# Designing a minibinder against a DinB-like protein

The target is a DinB-like domain-containing protein from Flavobacteriia.

Target sequence: MFQLKDINSDEYSDYYSSYLSLVDQEAALDHVLQDSLESTLSLLDDIDKPFSYKYAANKWSIGQVLMHDIDTERVFAYRALRFMRKDASVLPGFDQDVFVDALGDLAFAKAELQQSIIATRNATIQLFKNVTEESLKFKGNASGQVMTARVIPFLIAGHNSHHEKVIRERYLT

Starting binder: MSEKLKEKFRKAYIQFLYDNPGGVPKKEVRDFFEEFIKEKGDEEGKASEEDFEEVWKLYKEEFSDFSAVSDKEE

All structures and outcomes here are computed predictions, not measurements.

## What do L to F at position 17, Y to F at position 18 and F to Y at position 63 do to the binder?

Predicted binding is weaker, so the starting binder remains the working design. In the binder's first helix, F18 keeps the tyrosine's contacts with target S18, Y19 and H162 and adds L22, while F17 loses a faint contact with target Y15. Binder Y63 rests against Y15 much as before. Elsewhere, binder F66 loses target L155, and binder S67 loses its hydrogen bond to target Y19. The cost may be indirect, and no single substitution can be blamed.

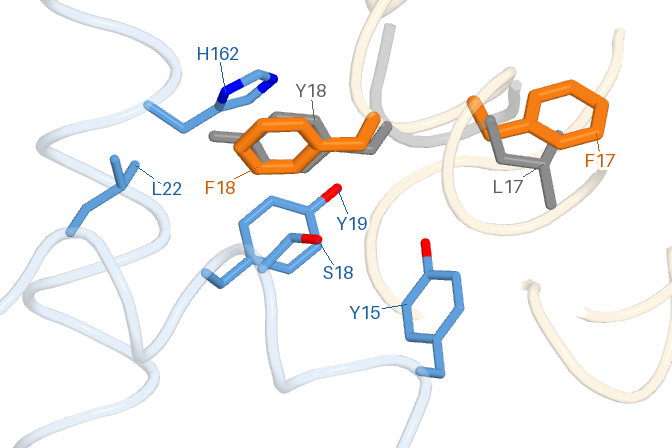
Y to F at position 18 and L to F at position 17, with old side chains gray, new ones orange, and target Y15, S18, Y19, L22 and H162 blue. In every panel, a dashed line is a polar contact in that particular model; the text follows the consensus of the predictions, so the two can differ.

## How do K to Y at position 11 and Y to L at position 18 fare?

This mutant is far less likely to bind, by the model. Binder K11 has no stable target contact, whereas binder Y18 lies against target S18, Y19 and H162. Leucine may be a poor replacement for that flat ring, but the mutant cannot be placed reliably enough to tell.

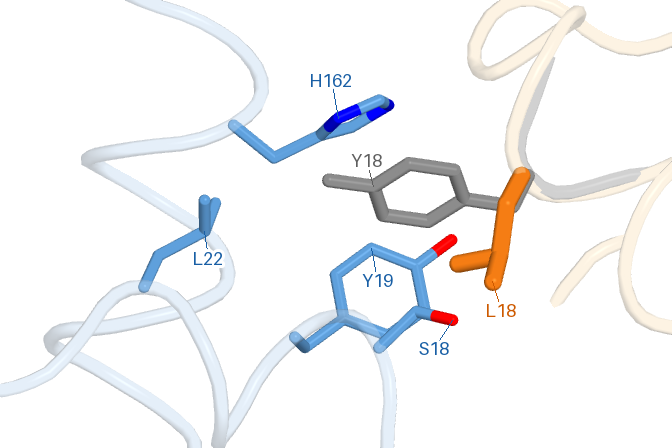
Y to L at position 18, overlaid on the working design's pose, with target S18, Y19, L22 and H162.

## What follows from I to A at position 14 and E to F at position 62?

The pair is predicted to be harmful. In the working design, binder I14 touches target Y15 and binder E62 touches target Q145. Alanine offers less nonpolar surface, and phenylalanine may suit the polar glutamine poorly. Both ideas are tentative, since the mutant's placement is uncertain.

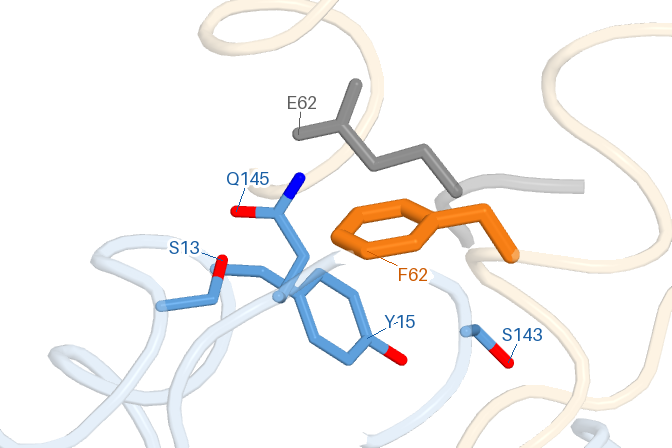
E to F at position 62, with target S13, Y15, S143 and Q145.

## What about G to Y at position 23, S to I at position 67 and A to H at position 68?

Together they weaken predicted binding. Binder Y23 reaches target N58, K59 and D97, and binder H68 trades target D95 for W60. However, binder I67 loses the serine's hydrogen bonds to target Y15, Y19 and Q96. The added bulk in these loops may not repay the lost polar contacts.

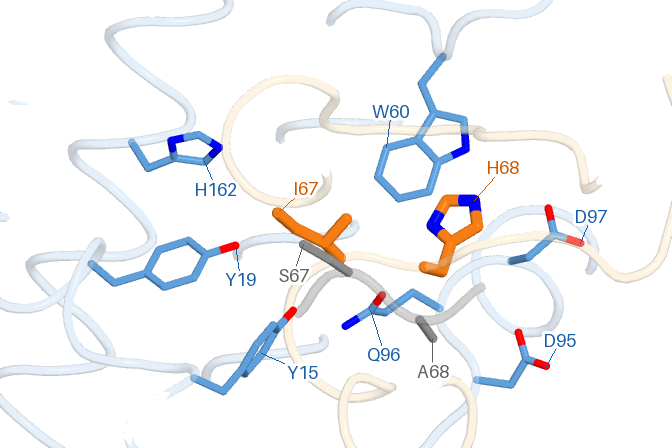
A to H at position 68 and S to I at position 67, with target Y15, Y19, W60 and Q96.

## What happens with R to I at position 10 and D to E at position 65?

Predicted binding is much weaker. Both original residues form salt bridges: binder R10 with target D14, and binder D65 with target R79. Isoleucine removes the first charge, while glutamate keeps the second but may be too long for the space beside target Y16, F76 and F94. The model finds no dependable arrangement for this mutant.

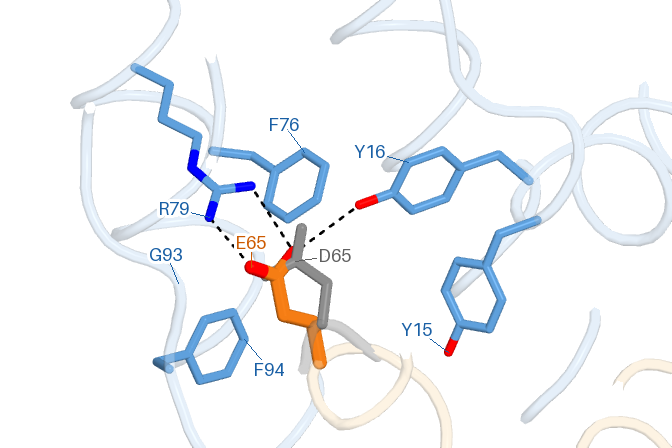
D to E at position 65, with target Y16, F76, R79 and F94.

## How does the binder respond to E to N at position 62 and F to H at position 63?

It becomes less likely to bind, by the model. In its third helix, N62 loses the contact with target Q145, and H63 leaves target Y15 and only grazes F94. A smaller, more polar ring probably covers Y15 less well, though the two effects cannot be separated.

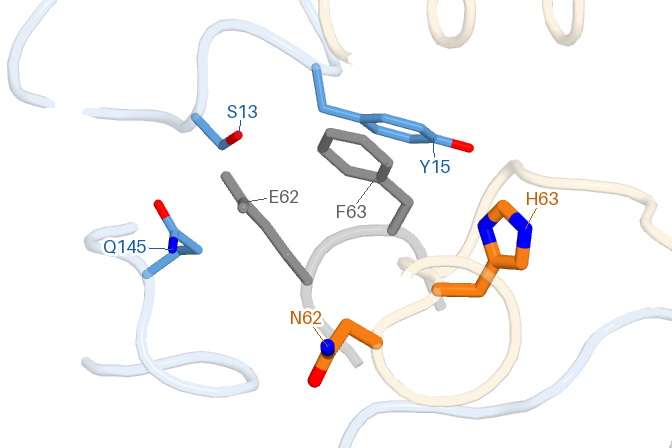
F to H at position 63 and E to N at position 62, with target S13, Y15 and Q145.

## What do G to D at position 22 and A to G at position 68 bring?

They are predicted to be advantageous, and both enter the working design. Where glycine only brushes the target, binder D22 forms a salt bridge with target R170, hydrogen bonds with Y55 and Y171, and a backbone hydrogen bond with W60. An arginine and two hydroxyl groups are natural partners for a carboxylate.

Binder G68 gives up the alanine's packing against target D95 and Q96, while binder K60 gains a salt bridge with D95. The aspartate's network is a plausible source of the gain, but neither substitution is tested alone.

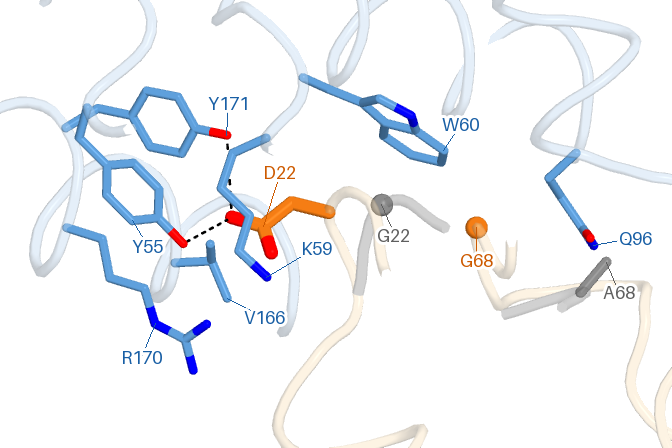
G to D at position 22 and A to G at position 68, with target Y55, W60, Q96, R170 and Y171.

## How do Y to F at position 18, W to F at position 56 and E to K at position 61 fare?

Predicted binding is stronger, and all three are carried forward. Binder F18 loses a side-chain hydrogen bond to target H162, keeps the backbone one, and gains nonpolar contact with L22. Before and after, binder position 56 has no lasting target contact and position 61 only skims target S143, so their contacts explain little. Phenylalanine at position 18 also appears in the first mutant, with the opposite outcome, so the accompanying changes matter.

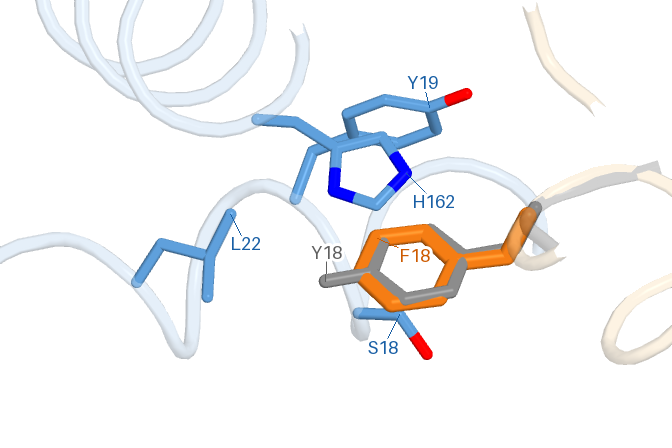
Y to F at position 18, with target S18, Y19, L22 and H162.

## What follows from P to F at position 21, D to S at position 22 and D to E at position 65?

The combination is predicted to be very damaging. Binder F21 touches more of the target than proline does, including W60, V65 and Y171, but binder S22 loses the aspartate's links to target Y55, R170 and Y171. Binder E65 keeps the bridge to target R79 yet no longer packs against Y16 or F76. The extra ring apparently cannot make up for these losses.

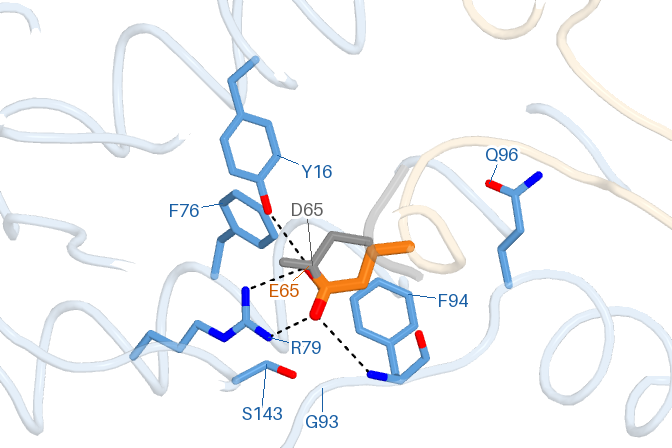
D to E at position 65, with target Y16, F76, R79 and F94.

## What about L to F at position 17 and E to R at position 74?

By the model, this mutant is much less likely to bind. Binder position 17 hardly meets the target with either side chain, and position 74 has no steady partner, so direct contacts do not explain the large drop. As in the earlier mutant carrying F17, binder F66 loses target L155, which hints at an indirect disturbance.

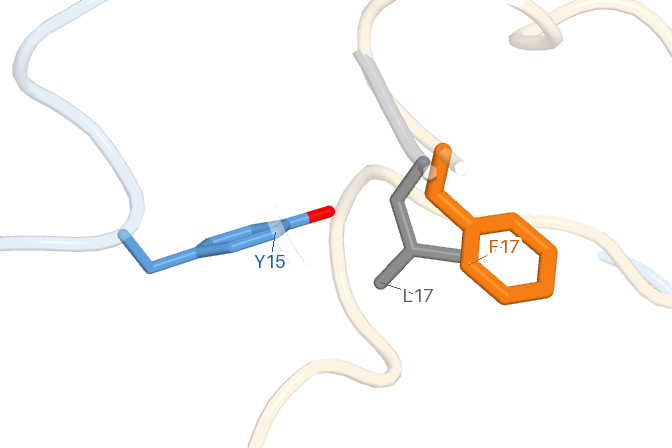
L to F at position 17, with target Y15.

## What happens with R to A at position 10 and F to H at position 18?

Predicted binding weakens sharply. Alanine cannot form binder R10's salt bridge with target D14, and histidine is more polar than the ring it replaces against target Y19 and L22. Either could matter, but there is no trustworthy structure of the mutant complex to consult.

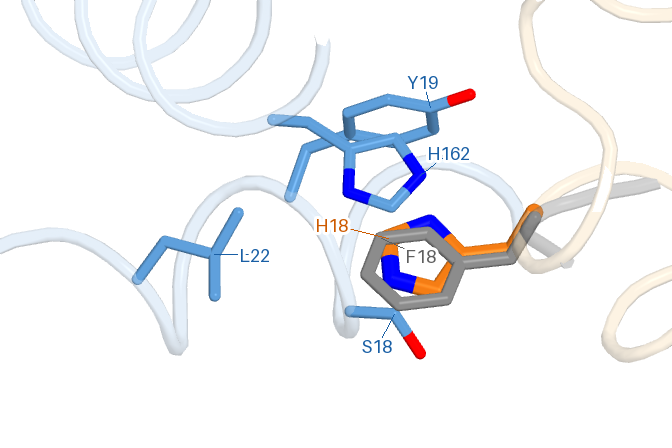
F to H at position 18, overlaid on the working design's pose, with target S18, Y19, L22 and H162.

## What do D to P at position 22 and S to D at position 70 bring?

These substitutions are predicted to be very harmful. Binder P22 sits against target W60 and H163, but has neither a carboxylate nor a backbone NH to sustain the aspartate's network. Binder D70 loses the serine's hydrogen bond to target D97, and the two negative charges may repel.

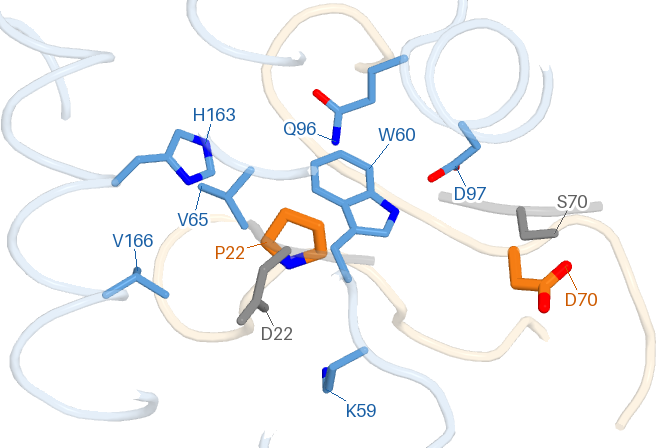
D to P at position 22 and S to D at position 70, with target K59, W60, D97 and H163.

## How does the binder respond to D to Y at position 19 and S to K at position 64?

Its predicted binding is weaker. Binder position 19 keeps its hydrogen bond to target R170, which is made through the backbone. Binder K64 lies along target F94 and D95 but lacks the serine's hydrogen bond to the F94 backbone. That loss may contribute, as may removing a negative charge near R170.

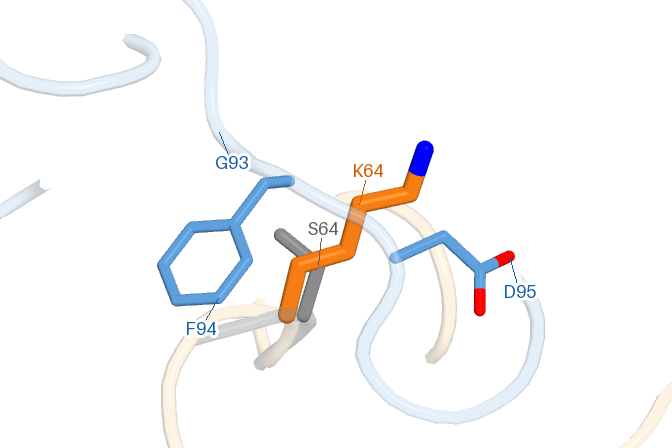
S to K at position 64, with target G93, F94 and D95.

## How do S to Y at position 67 and K to W at position 72 fare?

The model makes this mutant far less likely to bind. Binder Y67 gains packing against target Y15 and Y19 and a hydrogen bond to the Y15 backbone. Its neighbour F66, however, loses target Y15 and L155, suggesting that the two rings compete for room. Binder W72 also forfeits the lysine's salt bridge with target D101.

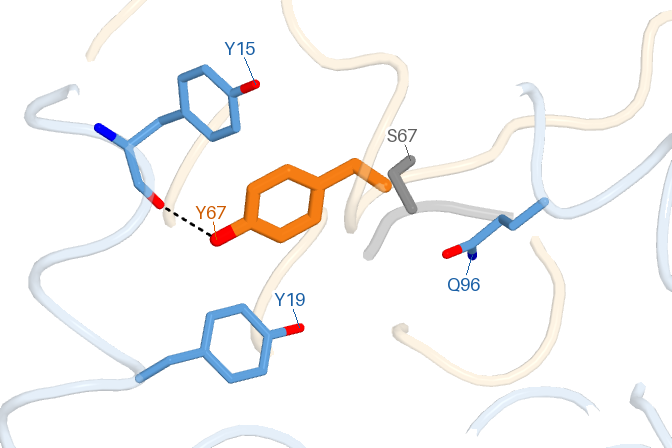
S to Y at position 67, with target Y15, Y19 and Q96.

## What follows from F to S at position 18, D to E at position 65 and F to H at position 66?

The set is predicted to be severely damaging. In the working design, binder F66 sits in a largely aromatic pocket of target Y15, Y16, Y19, T72, F76, L155 and H159. Histidine probably suits it less well, while serine removes the ring at position 18 and glutamate lengthens the partner of target R79. The mutant's position on the target is too uncertain to read new contacts.

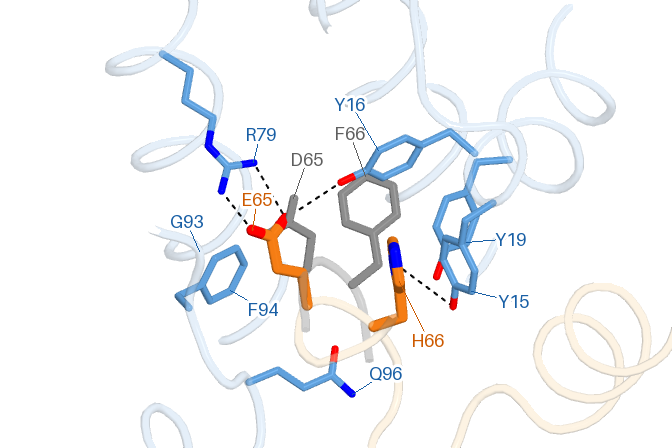
D to E at position 65 and F to H at position 66, with target Y15, Y16, Y19, R79 and F94.

## What does this target want from a binder?

The best design carries Y to F at position 18, G to D at position 22, W to F at position 56, E to K at position 61 and A to G at position 68. Its predicted binding is far stronger than the starting binder's, and its interface is modelled with confidence.

Final binder: MSEKLKEKFRKAYIQFLFDNPDGVPKKEVRDFFEEFIKEKGDEEGKASEEDFEEVFKLYKKEFSDFSGVSDKEE

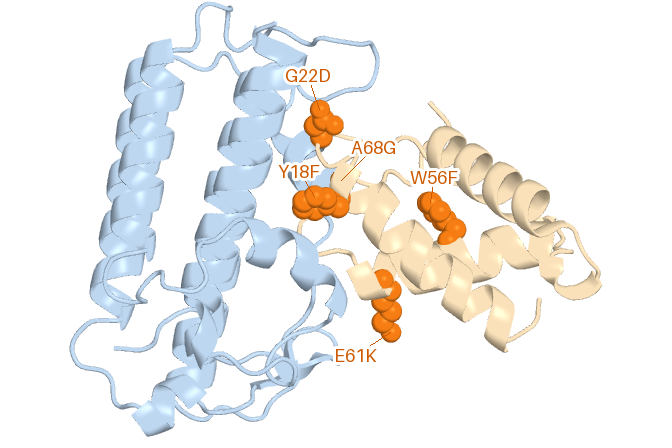
The final complex, with the target pale blue, the binder pale orange and side chains that differ from the start as orange spheres.

Every mutant combines substitutions, so preferences at single positions are inferences. The predictions favor two aromatic anchors on the binder: F18 against target Y19, L22 and H162, and F66 in the pocket around target Y16 and F76. Nonpolar I14 and F63 on the binder cover target Y15.

They also favor short acidic side chains in the binder's loops, with D22 facing target R170, Y55 and Y171, and D65 facing target R79. Positive charges at binder R10, K60 and K72 pair with target D14, D95 and D101, respectively, and small polar S64 and S70 bond to target F94 and D97.

By the model, it is best to avoid removing these charges, lengthening D65, making the anchors smaller or more polar, or adding bulk at binder positions 17 and 67. New contacts seem to be worth little when they displace those that already carry the interface.